The target is a protein from Mycobacteriaceae that contains an RNA polymerase sigma factor 70 region 4 type 2 domain. Its binding site is a mostly helical surface where nonpolar side chains mix with polar and charged ones.

Target sequence: MDSGKPAADRETMAGAPRHLAPGRAAVAAALTQLPVEQRDLLRRAYYDGWSTQQIAADLEMAEVSVKTQLHYALRALQQGLQSVRTLP

The binder is an antibody Fv, with this starting sequence: VH: EVQLVQSGAEVKKPGSSVKVSCKASGGTFSDDDFSWVRQAPGQGLEWMGVIFPRINLTNYAQKFQGRVTITADESTSTAYMELSSLRSEDTAVYYCARGYVNGLRFDSWGQGTLVTVSS VL: NFMLTQPHSVSESPGKTVTISCTRSSGSIGSSWVQWYQQRPGSAPTTVIYENNKRPSGVPDRFSGSIDSSSNSASLTISGLKTEDEADYYCQSLGPNTGALVFGGGTKLTVL

Computed backbone of the complex, before any changes:
Amino acid sequence: MDSGKPAADRETMAGAPRHLAPGRAAVAAALTQLPVEQRDLLRRAYYDGWSTQQIAADLEMAEVSVKTQLHYALRALQQGLQSVRTLP
Amino acid sequence: EVQLVQSGAEVKKPGSSVKVSCKASGGTFSDDDFSWVRQAPGQGLEWMGVIFPRINLTNYAQKFQGRVTITADESTSTAYMELSSLRSEDTAVYYCARGYVNGLRFDSWGQGTLVTVSS
Amino acid sequence: NFMLTQPHSVSESPGKTVTISCTRSSGSIGSSWVQWYQQRPGSAPTTVIYENNKRPSGVPDRFSGSIDSSSNSASLTISGLKTEDEADYYCQSLGPNTGALVFGGGTKLTVL
């Protein structure tokens, strides 16, 4: 089973107990609730494996702005994963 | 529930600096995001910047680059905003606000700190 | 790098409905979530809408939010107006290229 997730995404989830780790279906559901630009940043960083420098260069952004946006997007994803988990 | 308590009002002279504190309670300080938002008398809200304490990342509004420094002290659960080279147009109420879900929604605001810049 | 433009003031009678607009100057309104804040005189702002159309606990359901891609705007709608709704209202969004938060200029709502 290939997770398909980049190392940075793994770091965010590494602190959670293993039985609480999200599955692919839960992640996909949470991602559809995010604004499209946040989804795109998460895809570039965590699915495509781009560094923050590569993303910054491609999008013509300061690297601090990319880091800020990825942090926002990760927090939004984590919030969305909590909502999916609590659905009956 | 996070509660944010700010330091008291200040009167400053032009050219000086001010440092406002924002003590947080009721949450996990390191995992929260803290923004500073100011409001000049009779004017709207203006975002100044944010700190993410766990990753020690700050991002500032371009208008304040070079004059603002936002810091956090995890041992006291306190965020700080320092604004230098003060001018009369910096007279405002300065709010700290906790970002819920990466700072896109502020769920807790401090009471505000009036900073008056006059000669 | 974009602005959010709101009307300076709006007024309406108790029991009626008011809509406050928030127009984005460049880029799509839908590229980031829009929040709405209420601020009464002398008080810190409070959230009335987040993520375009969601309400925090304790906010009455007569507050609603929407997005209109054709006009590139967000709207706050308050139905069944009460005198307690008299306040300043601000929209807010995230600048996707800067990571900076952008507030609209604010709208003074008067309930006559």

All structures and binding effects described here are computed, and none are measured. Numbering runs sequentially along each chain. Binder residues are marked VH or VL, and unmarked residues belong to the target.

In the starting model, VH D33 forms a salt bridge with R75, CDR-H2 rests against K67, T68, H71 and Y72, and CDR-H3 meets R75, A76 and Q79. VL W33 covers L34, P35 and A76, while CDR-L3 makes backbone hydrogen bonds to S65 and Q69. Each variant is built from and compared with the parent sequence, meaning the best design so far.

## Variant 1: VH Y100N, VL W33N and VL P96A

With these mutations introduced, predicted affinity falls. In the parent sequence, VH Y100 only grazes Q79, but VL W33 supplies a broad nonpolar face and VL P96 lies against E37. The variant has no reliably modelled bound position, so its contacts are unknown. Removing ring surface may cost packing, though no single mutation can be blamed. The parent sequence stays.

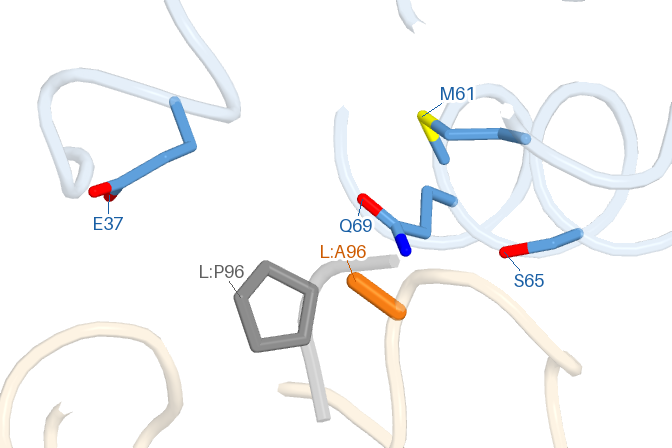
VL P96A is shown near E37, M61, S65 and Q69, with the old side chain gray, the new one orange and target residues blue. Here and below, any dashes link polar atoms that lie close in one sampled model; the discussion ignores those that don't recur across predictions.

## Variant 2: VL P96F

The modelled grip of the VL P96F variant tightens greatly. Proline at this CDR-L3 position touches E37 and makes a backbone hydrogen bond to Q69. Phenylalanine keeps both interactions and also fits against L41, L59, M61 and Q69. Backbone hydrogen bonds appear elsewhere too, from VH V101 to R75 and from VL N97 to S65.

The likely explanation is that L41, L59 and M61 form a hydrophobic patch that proline is too short to reach, and the aromatic ring shields it from water. The mutation is carried forward.

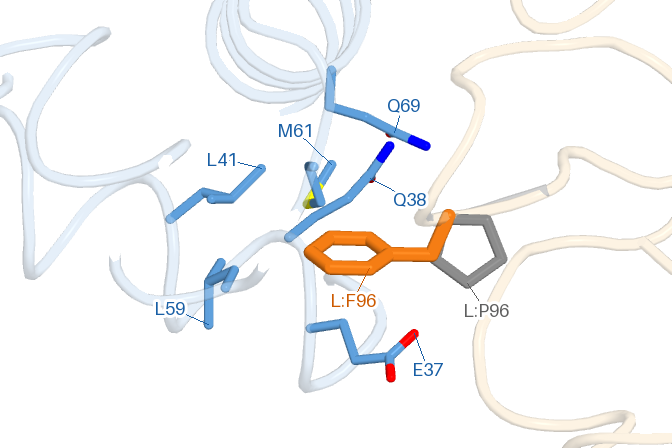
VL P96F is shown with E37, Q38, L41, L59, M61 and Q69.

## Variant 3: VL W33Y and VL T98N

This pair's predicted binding is weaker than that of the parent sequence. The framework residue VL W33 contacts P35 and A76. Tyrosine keeps P35 and hydrogen bonds to the backbone of Q33, but loses A76. In CDR-L3, VL N98 preserves the backbone hydrogen bond to S65. The contacts suggest that a new polar bond does not repay the loss of tryptophan's wider ring, although either mutation could contribute. Neither is kept.

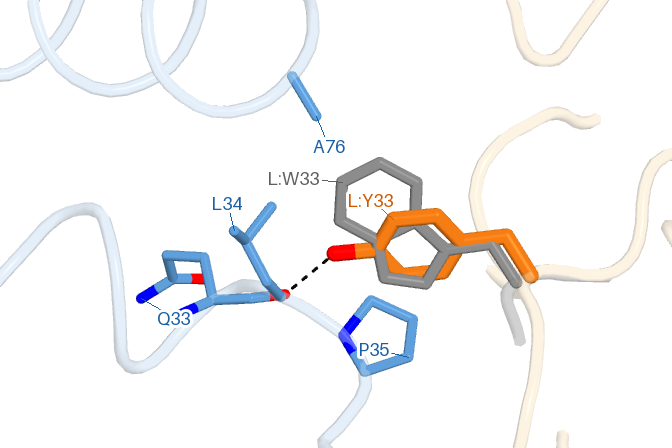
VL W33Y is shown with Q33, L34, P35 and A76.

## Variant 4: VH F52H, VH N59Q and VL T98R

With these mutations, computed affinity falls sharply. In the parent sequence, VH F52 in CDR-H2 lies against T68, H71 and Y72, VH N59 meets V64, and VL T98 bonds to S65 through its backbone. The variant cannot be placed on the target with confidence, so contacts offer no explanation. A more polar ring or a bulky arginine might disturb the fit. All are discarded.

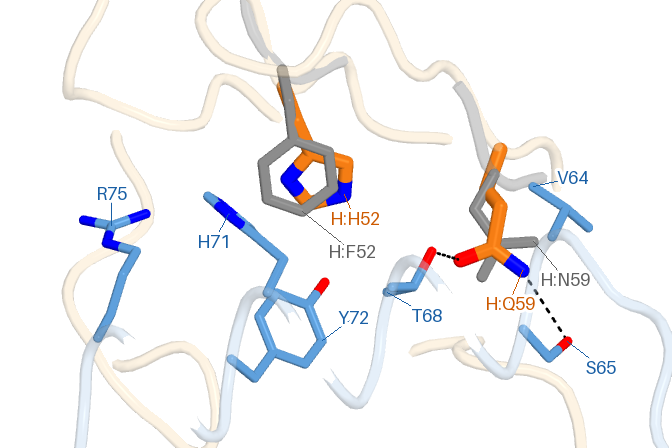
VH F52H and VH N59Q are shown with V64, S65, T68, H71, Y72 and R75.

## Variant 5: VH N59L and VL G30L

The predicted grip of this variant loosens. VH L59 keeps asparagine's contact with V64 and adds T68, while VL L30 in CDR-L1 only brushes P35, as glycine does. Elsewhere, VH N102 loses contact with R75 and VL N97 loses its backbone hydrogen bond to S65. These losses may outweigh the local gain, which is a reason to inspect the whole interface after a mutation. The parent sequence stays.

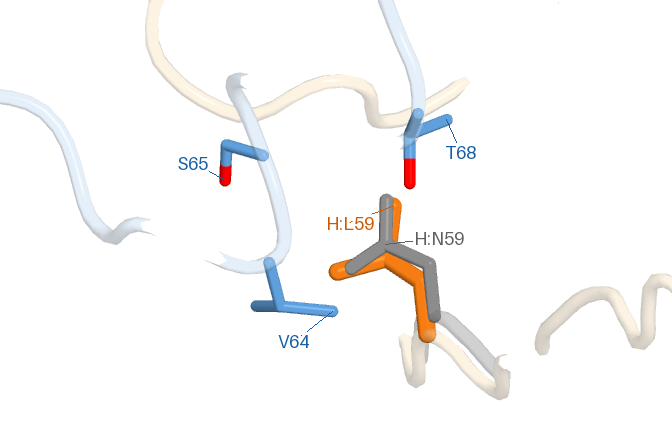
VH N59L is shown with V64, S65 and T68.

## Variant 6: VH Y100M, VH N102R and VH G103N

Binding with this altered CDR-H3 is expected to be weaker than that of the parent sequence. VH M100 gains a backbone hydrogen bond to R75, but VH V101 loses its own. Where VH N102 rests against R75 and A76, arginine merely skims Q79, and VH N103 gives up glycine's faint touch on Y72. A positive side chain may be unwelcome beside R75, and replacing glycine may restrict the loop. None is retained.

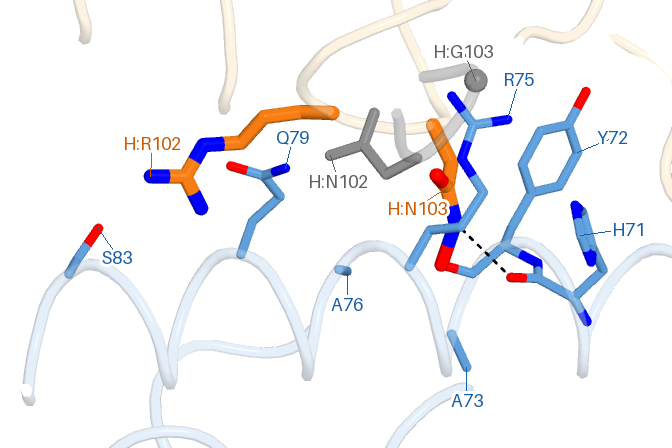
VH N102R and VH G103N are shown near H71, Y72, R75, A76 and Q79.

## Variant 7: VL W33Y and VL F96P

With this pair introduced, predicted affinity drops steeply. The mutations remove the tryptophan that meets P35 and A76 and the phenylalanine that covers L41, L59 and M61. No dependable bound model shows what replaces those contacts. Since variant 2 isolates the benefit of VL F96, reverting it probably explains much of the decline. The parent sequence stays.

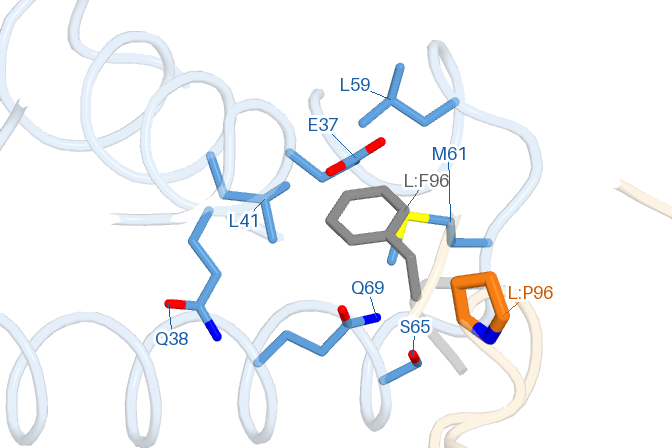
VL F96P is shown near E37, L41, L59, M61 and Q69.

## Variant 8: VH F52I, VH Y100G and VH V101P

The modelled grip of this variant tightens. VH I52 keeps H71 but gives up phenylalanine's contacts with T68 and Y72. VH G100 grazes R75, where tyrosine grazes Q79. VH P101 retains valine's backbone hydrogen bond to R75 and adds contact with Q79. Nearby, VH D33 now touches and hydrogen bonds to H71, and VH L57 reaches T68, although VH N102 leaves R75 and A76.

The smaller isoleucine may let H71 settle against VH D33, while flexible glycine beside rigid proline may suit the bend of CDR-H3. Their contributions cannot be separated, and all are carried forward.

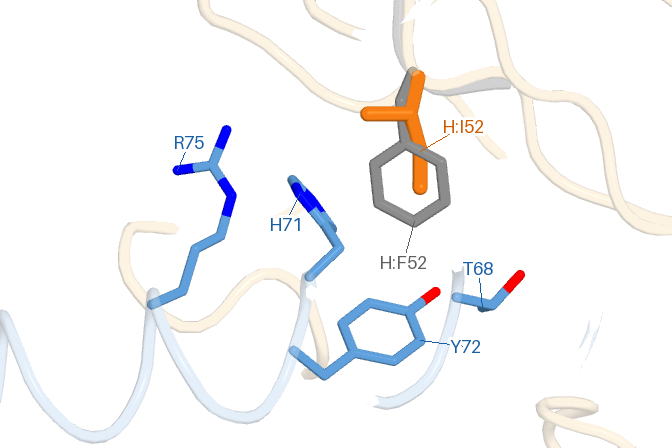
VH F52I is shown with T68, H71, Y72 and R75.

## Variant 9: VL G95V and VL G99A

Computed binding for this CDR-L3 pair is stronger than that of the parent sequence. VL V95 keeps glycine's backbone hydrogen bond to Q69. VL A99 sits snugly against S65, T68 and Q69, which glycine scarcely reaches. VH N102 also regains A76, while VH N59 leaves V64. The alanine methyl plausibly fills a small gap, and replacing glycines may reduce the cost of ordering the loop. Both mutations are carried forward.

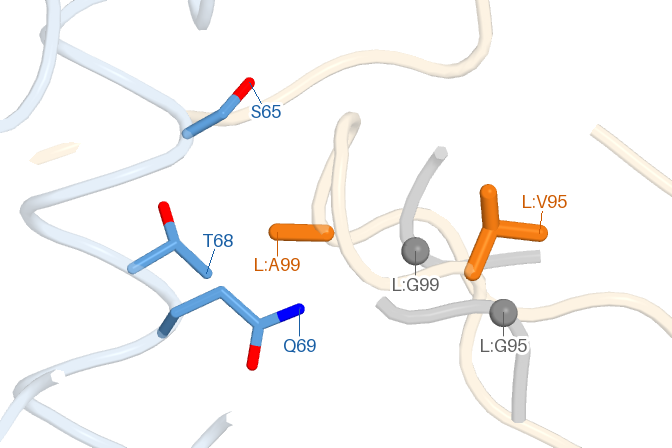
VL G99A and VL G95V are shown with S65, T68 and Q69.

## Variant 10: VH G103F, VL L94Q and VL F96S

With these mutations, predicted affinity falls. VH F103 contacts H71 and Y72, going beyond glycine's light touch. VL Q94 trades leucine's packing against Q69 and Y72 for a hydrogen bond to Q69. VL S96 bonds to E37 but abandons the hydrophobic patch. Backbone hydrogen bonds from VH P101 to R75 and VL V95 to Q69 also disappear. The new interactions seem a poor exchange for the lost nonpolar cover, and the set is dropped.

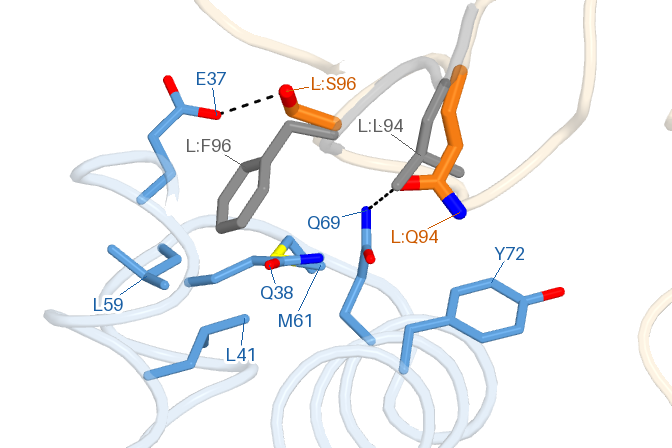
VL F96S and VL L94Q are shown near E37, L41, L59, M61, Q69 and Y72.

## Variant 11: VH L57P and VL N97S

The predicted grip of this variant neither tightens nor loosens appreciably. VH L57 lies along V64, K67 and T68, whereas proline hardly reaches V64. VL N97 contacts M61 and bonds to S65, whereas serine only brushes them. The R75 salt bridge moves from VH D33 to VH D32, and VH R105 meets Y72, while VH I55 leaves H71 and VH P101 loses its bond to R75. Rearrangement may offset the losses, though the contacts do not clearly explain the tie. The parent sequence stays.

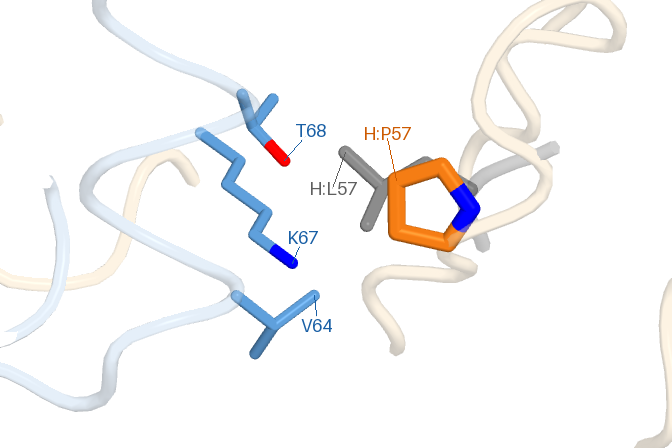
VH L57P is shown with V64, K67 and T68.

## Variant 12: VH G100S and VL L94Y

This pair's modelled binding is on par with that of the parent sequence. VH G100 by now makes a backbone hydrogen bond to R75, and serine preserves it. VL Y94 leaves leucine's place against Q69 and Y72 and just grazes P35. VH D33 shifts from H71 to Y72, and VH I52 also meets Y72, so VH may compensate for what VL releases. Neither mutation is adopted.

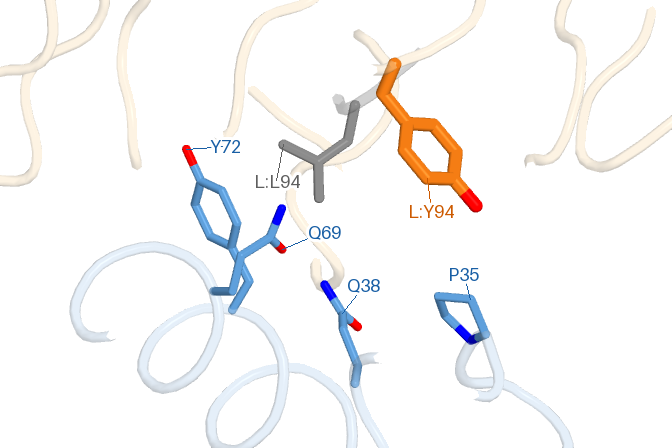
VL L94Y is shown with P35, Q38, Q69 and Y72.

## Variant 13: VH G100D, VH P101V and VL A99G

With these mutations introduced, computed affinity falls. VH D100 loses glycine's backbone hydrogen bond to R75 and forms no salt bridge, despite its opposite charge. VH V101 makes the same contacts as proline, while VL G99 loses alanine's close fit against S65, T68 and Q69. The missing bond and methyl group may both matter, even though VH N59 gains a hydrogen bond to T68. The parent sequence stays.

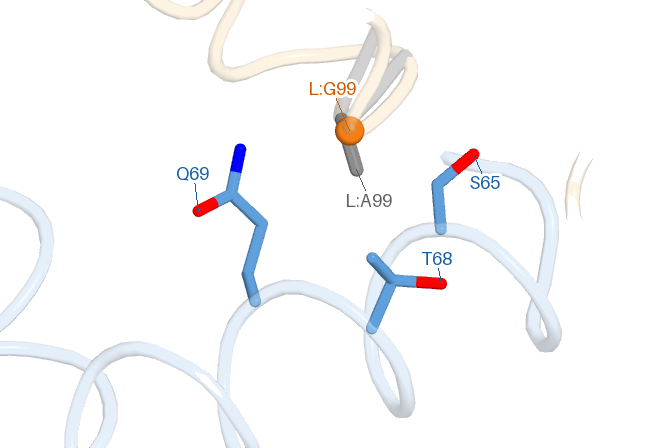
VL A99G is shown with S65, T68 and Q69.

## Variant 14: VH F106L

The expected grip of the VH F106L variant is about unchanged. Neither residue at this CDR-H3 position makes lasting contact with the target, which probably explains why the hydrophobic swap is tolerated. It is not carried forward.

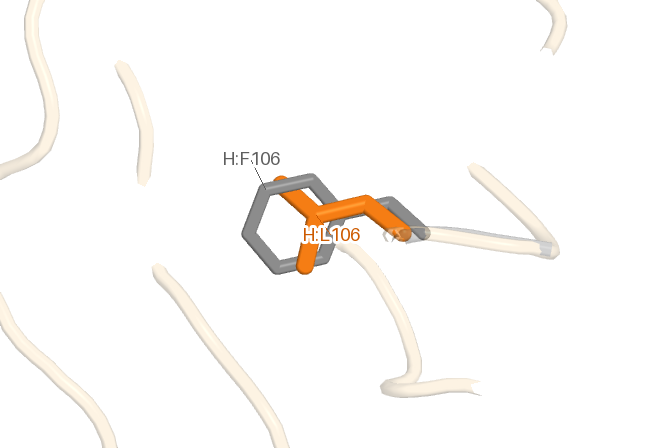
VH F106L is shown with no target residue close enough to draw.

## Variant 15: VL F96I and VL A99G

Predicted binding for this pair is far weaker than that of the parent sequence. VL I96 keeps E37 and Q69 but misses L41, L59 and M61, and VL N97 also loses M61. VL G99 again only skims the surface that alanine fills. Hydrophobic character alone appears insufficient at VL 96, where reach and shape probably matter too, although the glycine may share the blame. Both mutations are discarded.

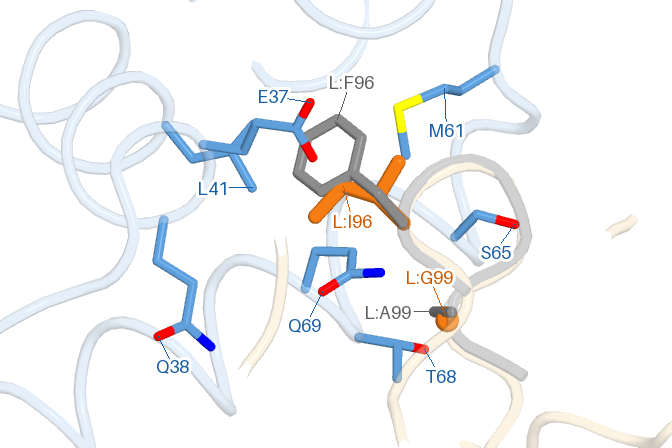
VL F96I and VL A99G are shown near E37, L41, M61, S65, T68 and Q69.

## The final design

The best design is variant 9, which is predicted to bind far more strongly than the start. It carries VH F52I, VH Y100G, VH V101P, VL G95V, VL P96F and VL G99A.

Final sequence: VH: EVQLVQSGAEVKKPGSSVKVSCKASGGTFSDDDFSWVRQAPGQGLEWMGVIIPRINLTNYAQKFQGRVTITADESTSTAYMELSSLRSEDTAVYYCARGGPNGLRFDSWGQGTLVTVSS VL: NFMLTQPHSVSESPGKTVTISCTRSSGSIGSSWVQWYQQRPGSAPTTVIYENNKRPSGVPDRFSGSIDSSSNSASLTISGLKTEDEADYYCQSLVFNTAALVFGGGTKLTVL

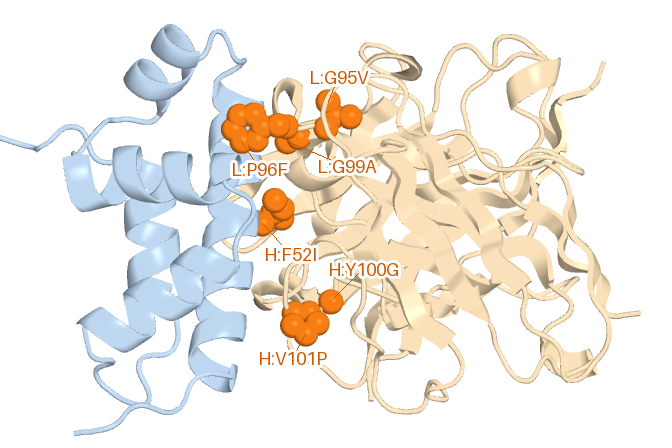
The final complex is shown with the target pale blue, the binder pale orange and side chains that differ from the start as orange spheres.

The predictions most clearly favor phenylalanine at VL 96, reaching the hydrophobic patch of L41, L59 and M61. Around it, they favor a CDR-L3 with backbone hydrogen bonds to S65 and Q69, valine at VL 95 and a small alanine at VL 99, along with a broad tryptophan at VL 33 over L34, P35 and A76. In VH, the favored arrangement places acidic VH D33 by H71 and R75, aliphatic VH I52 and VH I55 against H71, and a compact VH G100 and VH P101 pair whose backbone engages R75. These further preferences rest on modelled contacts and combined mutations, so they are less certain.

The predictions argue against shorter or polar residues at VL 96 and, more tentatively, against shrinking VL W33, returning VL 99 to glycine, or adding charge at VH 100 or VH 102. On this target, they favor keeping well-fitted nonpolar contacts over trading them for new side-chain hydrogen bonds.